# Shaping a minibinder against a bacterial acetyltransferase

A tryptophan in a loop is the most distinctive residue of the site considered here, on a bacterial acetyltransferase. Its broad indole ring is the largest aromatic surface that an amino acid can offer.

Target sequence: MQKQLYVLKNLFRVMTERLRSHYFSIQGVRMSSKCLVGKGVKIERPWNVKLGRRCILQPLVWLNICDDSGRLGIGEYTFIGRMTAIEVVKSVNIGKNCLISPGVYITDHNHSTGTGEPIFRQPCKSAPVEIGDDVWIGANSVILPGVTIGNGAVVAAGAVVNKDVPSLAIVGGVPASIIRYRK

Starting minibinder, 71 residues: SLEEDGVDPKEVKELMEFLKKNMPERYEKMKETMEIMKELDDPPGYKTLIDMLKVIKEVYEADKKEKEKEQ

Computed backbone of the complex, before any changes:
């Protein structure tokens, strides 16, 4: 009895997540087959978002394309954890087979903080974010504008990444620095 | 401890055995990732990884069951 109820609950959840992915596809997301979209996911300007096959967007993920020219691409088999936010003015690309943990913040823009004008009146500066294949980004990390994260890299939980991360590097801290390389 | 952080060691073992059997390439990468998490002493990151693996397993099982019905 309990095992059967557990299985039925999981099948129902997967069904609803499949239906939700169809809903976003109708809104314009360029979505390949068998994507799953969790409850409460928000996608702004969905026609500027591309998802590879079997991507999983967990509940409360926010894909915020902030400008008409912004583009977000997520490769196949990539998992985006609960409550992660990706904000795009220019471009953010995430490769295939990535594990993006819950609560991650990825942005390709910041407001300028120069002197002479209030911050809210200053233009946003943008620089593309490129995340390679087979990357793992730990919970509550921040990926800042202009960062390239190489294939197979690992970002430890809570890191603030403000510089490029070489392929296979393990980084951590605030600001993030290289701890070691994968073998 | 992992149990105090809401991580059940028996469940972790079951998930890793599932990966080894059904997704051997992912298993090897995950085994390495778990060693990295131990090295970093990151209990919240480890719990998050386990929760992500549960979702991956559930999706795999749902897809397998759908494929069996098509036969």
């Amino acid at each position: 009895m309990q095992k059967q109820l557990y299985v039925l609950k999981n099948l129902f959840r997967v069904m609803t997540e499949r239906l939700r992915s169809h809903y976003f596809s109708i809104q314009g997301v360029r979505m390949s087959s068998k994507c799953l979209v969790g409850k409460g996911v928000k996608i702004e300007r969905p026609w500027n978002v591309k998802l590879g096959r079997r991507c999983i967007l967990q509940p409360l993920v926010w894909l915020n394309i902030c400008d008409d020219s912004g583009r977000l691409g997520i490769g196949e088999y990539t998992f985006i954890g609960r409550m992660t936010a990706i904000e795009v003015v220019k471009s953010v690309n995430i490769g295939k087979n990535c594990l993006i943990s819950p609560g991650v913040y990825i942005t390709d823009h910041n407001h300028s903080t120069g002197t002479g004008e209030p911050i809210f009146r200053q233009p946003c500066k943008s620089a593309p974010v490129e995340i390679g294949d087979d990357v793992w980004i730990g919970a509550n990390s921040v990926i800042l504008p202009g960062v390239t994260i190489g294939n197979g890299a690992v970002v430890a939980a809570g890191a603030v990444v403000n510089k490029d991360v070489p392929s296979l590097a393990i980084v951590g801290g605030v600001p993030a620095s290289i701890i070691r390389y994968r073998k | 401890s992992l149990e105090e952080d809401g991580v059940d060691p028996k469940e972790v073992k079951e998930l890793m055995e599932f990966l080894k059997k059904n997704m051997p390439e992912r298993y090897e990468k995950m085994k390495e990732t778990m060693e990295i998490m131990k090295e970093l002493d990151d209990p919240p990151g480890y719990k998050t990884l386990i929760d992500m693996l549960k979702v991956i397993k559930e999706v795999y099982e749902a897809d397998k069951k759908e494929k069996e019905k098509e036969q």

All structures and all rises or falls in binding are computed, and none has been confirmed by measurement. Each mutant is compared with the reference, the best design up to that point. Edits always refer to the binder.

## 1. T33I

T33I is a better predicted binder and becomes the reference. The starting design has no reliable pose, whereas the mutant docks with Ile33, in its second helix, against the target's Trp136. Replacing threonine's hydroxyl with hydrocarbon probably gives the indole a more suitable partner.

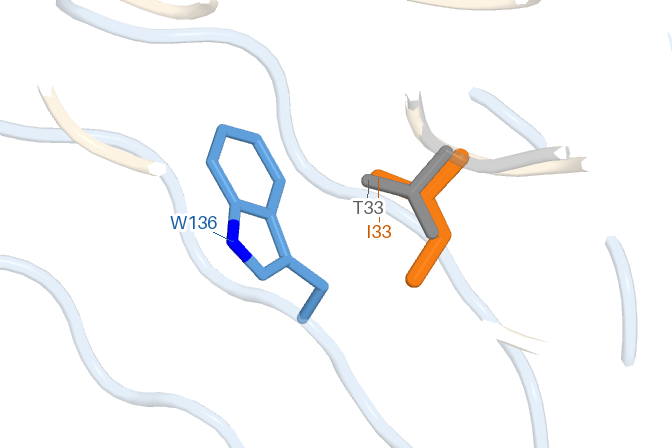
T33I beside the target's Trp136, with the old side chain gray, the new one orange and target residues blue. Dashes in these pictures mark polar contacts in a single prediction; the text counts only contacts that most of the models share.

## 2. E32M

With E32M, computed binding goes down, and the edit is dropped. Glu32, in the second helix, forms a salt bridge with the target's Arg182. Neutral methionine cannot replace it, and the mutant cannot be placed with confidence, which suggests that the charge pair helps position the binder.

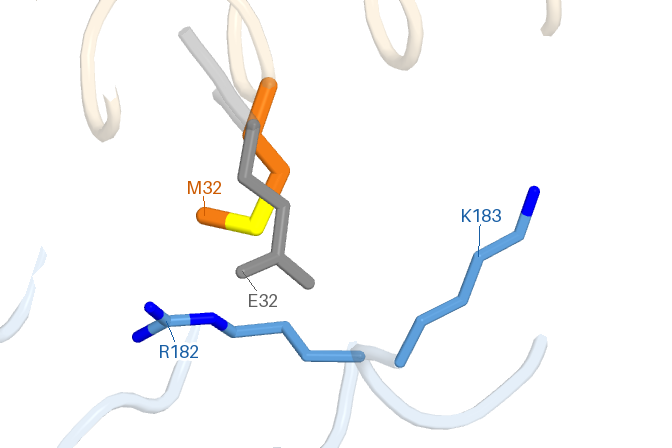
E32M with the target's Arg182 and Lys183.

## 3. M37L

M37L comes out ahead in the prediction and is kept. Both side chains lie against the target's Trp136, a helical turn beyond Ile33, but the binder's Met52 now reaches the ring too. The shorter, branched leucine may let the helices fit around it more closely.

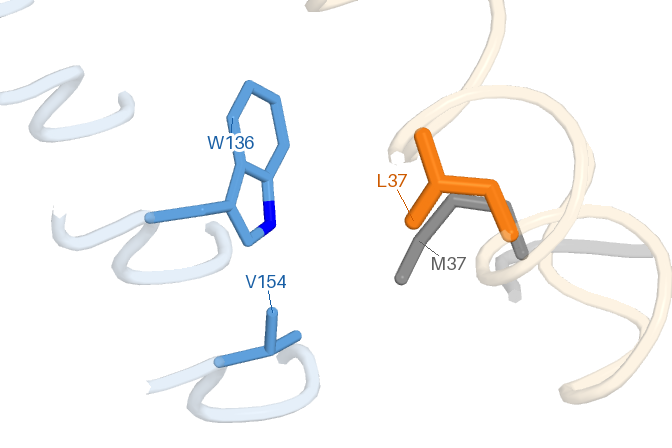
M37L with the target's Trp136 and Val154.

## 4. E58M

E58M is a poorer predicted binder and is set aside. Glu58, in the third helix, rests on the target's Asn10 and pairs with Arg13. Methionine touches both and adds Val14, but the wider packing apparently fails to repay the lost salt bridge.

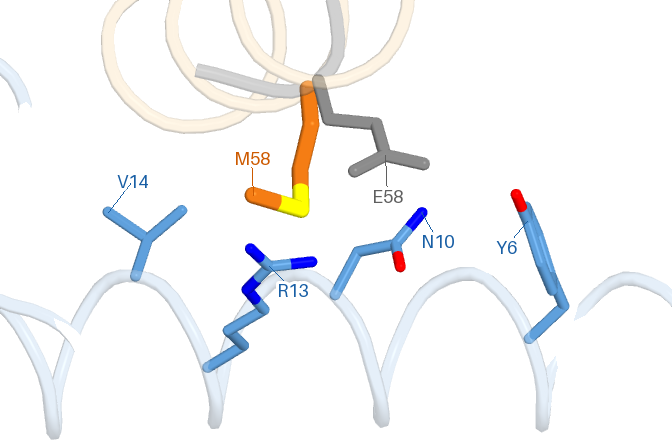
E58M with the target's Tyr6, Asn10, Arg13 and Val14.

## 5. T48D

Computed binding goes up with T48D, which joins the reference. Thr48, in the third helix, contacts the target's Ser101 and Pro102. Aspartate keeps only the proline, while the binder's Met52 takes up the serine. No salt bridge appears, so any benefit of the charge itself is unexplained.

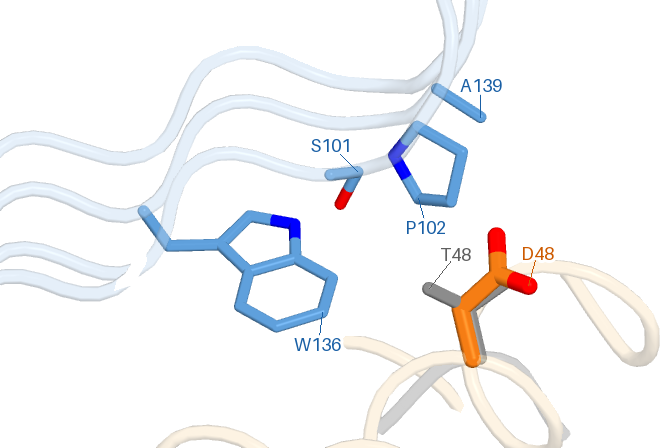
T48D with the target's Ser101, Pro102, Trp136 and Ala139.

## 6. L37K

L37K falls far behind in the prediction, so leucine stays. Lysine still touches the target's Trp136, but the binder's Met52 leaves the ring and its Ile36 leaves Arg182. New contacts elsewhere, including a hydrogen bond from binder Asp42 to the backbone of target Ala157, do not compensate. A charge is probably costly in this nonpolar cluster.

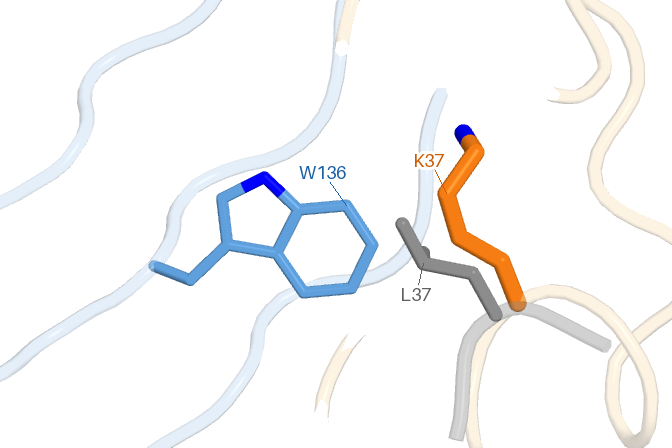
L37K beside the target's Trp136.

## 7. M52F

M52F lowers computed binding and is not retained. From the third helix, Met52 spans the target's Phe79, Leu99, Ser101 and Trp136. Phenylalanine keeps only Phe79 and Leu99, and the binder also loses Met30's contact with Leu99 and Glu58's hydrogen bond to Tyr6. A rigid ring seems unable to follow this surface as methionine does.

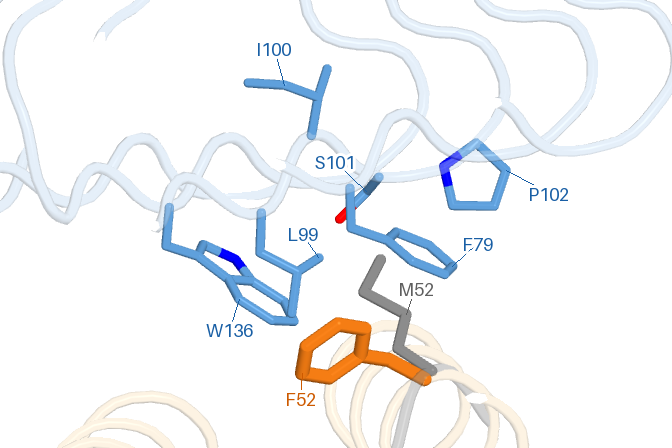
M52F with the target's Phe79, Leu99, Ile100, Ser101, Pro102 and Trp136.

## 8. R26V

R26V is a much poorer predicted binder and is discarded. Arg26, in the second helix, only grazes the target's Tyr77 and Asn97, yet the valine mutant has no dependable pose. Such light contacts hardly explain the drop. Valine's weak preference for helices, or the loss of a long polar side chain, may contribute.

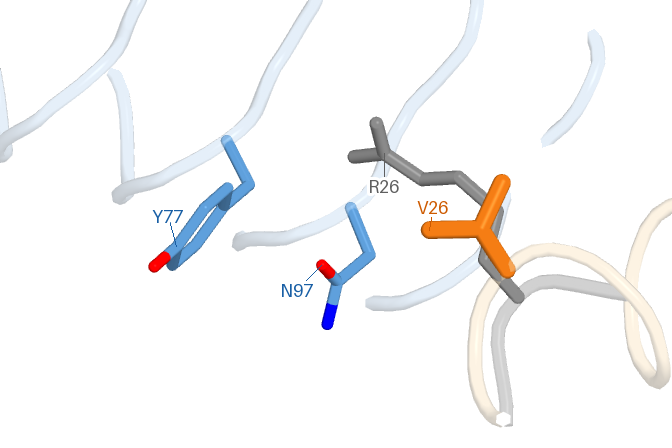
R26V, laid onto the earlier design's pose, with the target's Tyr77 and Asn97.

## 9. E39D

Computed binding goes down sharply with E39D, and glutamate remains. Either acid packs against the target's Arg180 and forms a salt bridge with it. With aspartate, however, the binder's Leu40 loses Ile170 and its Met52 loses Leu99 and Trp136, despite new contacts at binder Glu32 and Pro44. Holding the bridge with a shorter side chain may pull the binder out of register.

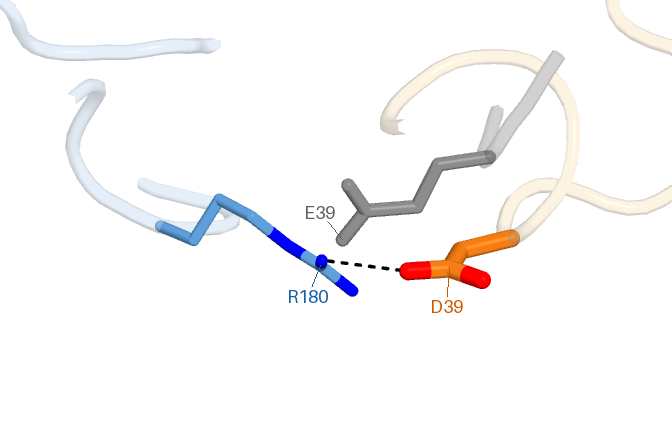
E39D beside the target's Arg180.

## 10. M30I

M30I comes out ahead in the prediction and is carried forward. Met30, in the second helix, leans on the target's Leu99, which isoleucine merely brushes. Direct contact therefore does not explain the gain, which might arise from packing within the binder.

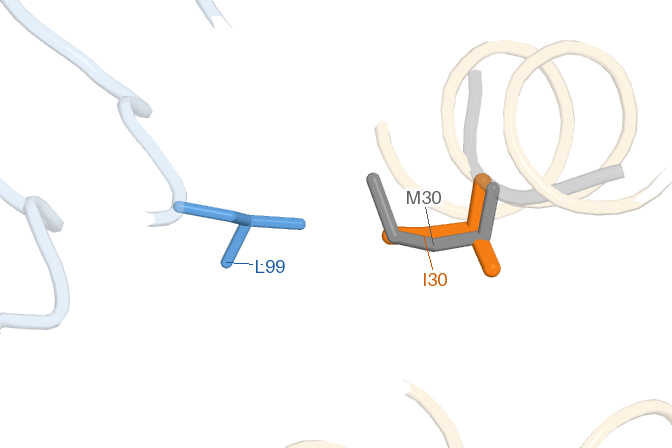
M30I beside the target's Leu99.

## 11. M52F

On the reference that now carries Ile30, M52F is a far poorer predicted binder and is rejected again. Phenylalanine once more gives up the target's Ser101 and Trp136. The binder's Arg26 also loses a hydrogen bond to the Tyr77 backbone, and its Lys29 no longer packs against Asp134. The repeat supports a need for flexibility at position 52.

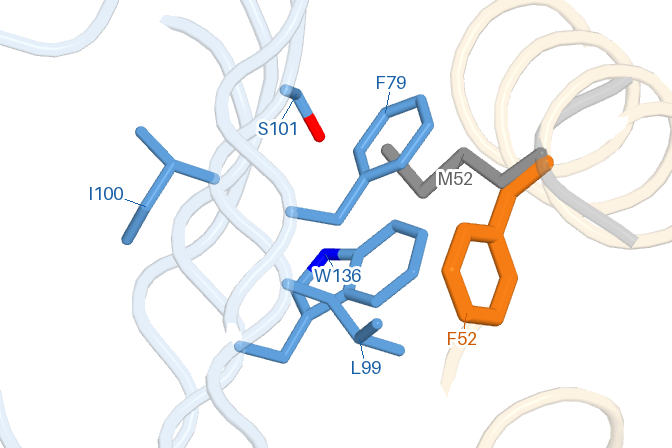
M52F with the target's Phe79, Leu99, Ile100, Ser101 and Trp136.

## 12. I33E

I33E sends computed binding steeply down, so Ile33 is retained. Glutamate still meets the target's Trp136, but the binder's Leu49 loses the ring, and Arg26 and Lys29 lose the same contacts as in the previous mutant. Binder Val55 gains Gln58. Since threonine also fares worse than isoleucine, this position appears to need a nonpolar side chain.

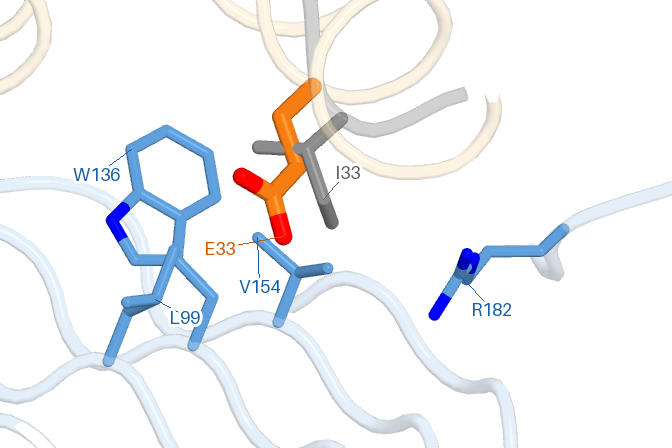
I33E with the target's Leu99, Trp136, Val154 and Arg182.

## 13. L49V

L49V ends up far behind in the prediction and is abandoned. Leucine and valine both reach the target's Trp136 from the third helix, and the binder's Leu40 even gains Ile179. The contacts offer no clear cause, though the smaller valine may fill the space less well or weaken the helix.

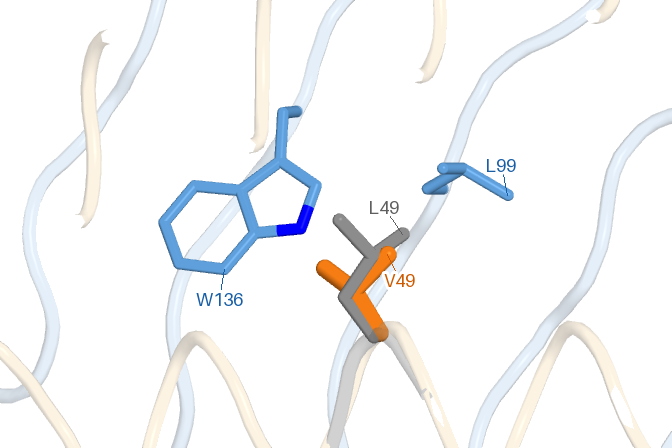
L49V with the target's Leu99 and Trp136.

## 14. K29W

K29W leaves computed binding about level, and the reference stands. Lys29, in the second helix, forms a salt bridge with the target's Asp134. Tryptophan instead spreads over Asn97, Cys98, Leu99, Asp134 and Val135 and hydrogen bonds to the Asp134 backbone. The broader contact seems roughly to offset the lost charge pair.

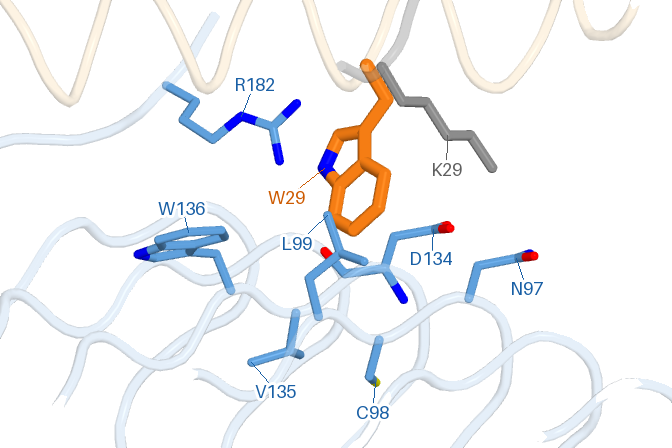
K29W with the target's Asn97, Cys98, Leu99, Asp134, Val135, Trp136 and Arg182.

## 15. D63E

D63E is essentially tied with the reference in the prediction and is not adopted. Asp63, in the third helix, pairs with the target's Arg18 and Arg54. Glutamate keeps only Arg54, while the binder's Lys65 gains Val7. This basic patch appears to tolerate either length of acid.

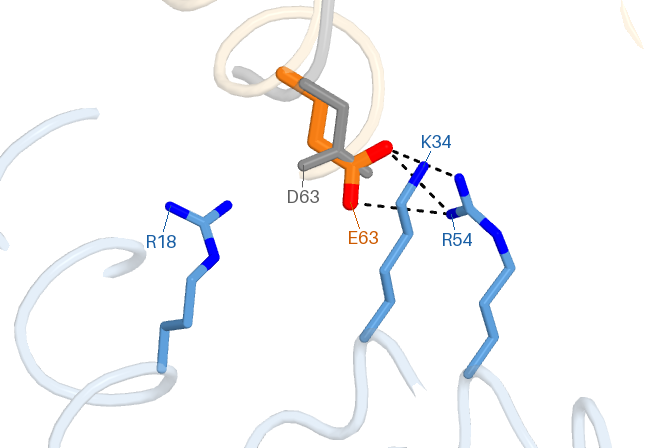
D63E with the target's Arg18, Lys34 and Arg54.

## 16. A62Q

With A62Q, computed binding goes down, so alanine stays. Both residues contact the target's Val14 from the third helix. With glutamine, the binder's Asp63 gains a salt bridge to Lys34, but its Lys65 loses Leu11. The larger, polar side chain may prevent the helix from lying close to this nonpolar patch.

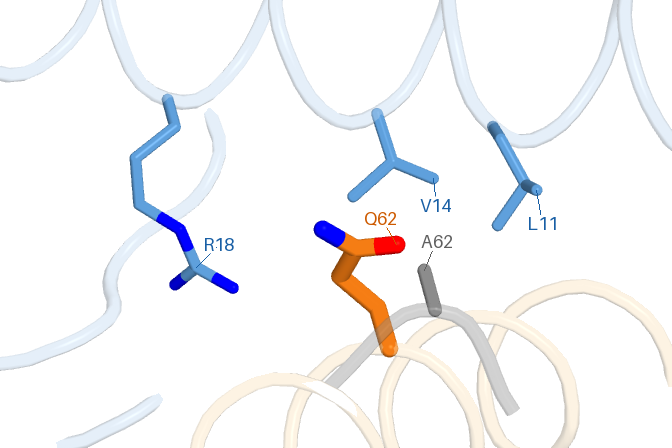
A62Q with the target's Leu11, Val14 and Arg18.

## What the target wants from a binder

The best design is M30I+T33I+M37L+T48D, a far better predicted binder than the start, with a confidently modelled interface.

Final sequence: SLEEDGVDPKEVKELMEFLKKNMPERYEKIKEIMEILKELDDPPGYKDLIDMLKVIKEVYEADKKEKEKEQ

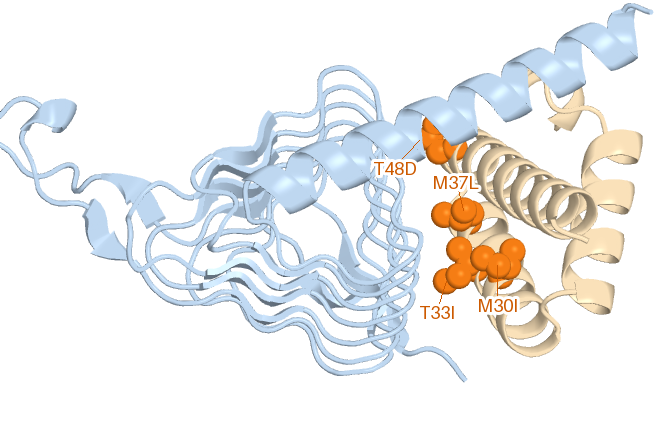
The final complex, with the target pale blue, the binder pale orange and side chains that differ from the start as orange spheres.

Above all, the predictions favor aliphatic side chains around the target's Trp136, supplied by the binder's Ile33, Leu37, Leu49 and Met52. The flexible methionine also connects this cluster to Phe79, Leu99 and Ser101. Nearby, they prefer isoleucine at binder position 30 and aspartate at 48, for less evident reasons.

Around this core, the predictions favor acids facing the target's arginines: Glu32 with Arg182, Glu39 with Arg180 and Glu58 with Arg13. Binder position 63 accepts either acid, and position 29 either lysine or tryptophan. Arg26, which hydrogen bonds to the target's Tyr77 backbone in the final model, and the small Ala62, against the target's Val14, are both worth keeping.

The predictions disfavor a charge at binder position 33 or 37, phenylalanine at 52, shorter side chains at 26, 39 or 49, glutamine at 62, and methionine in place of the salt-bridging glutamates at 32 and 58.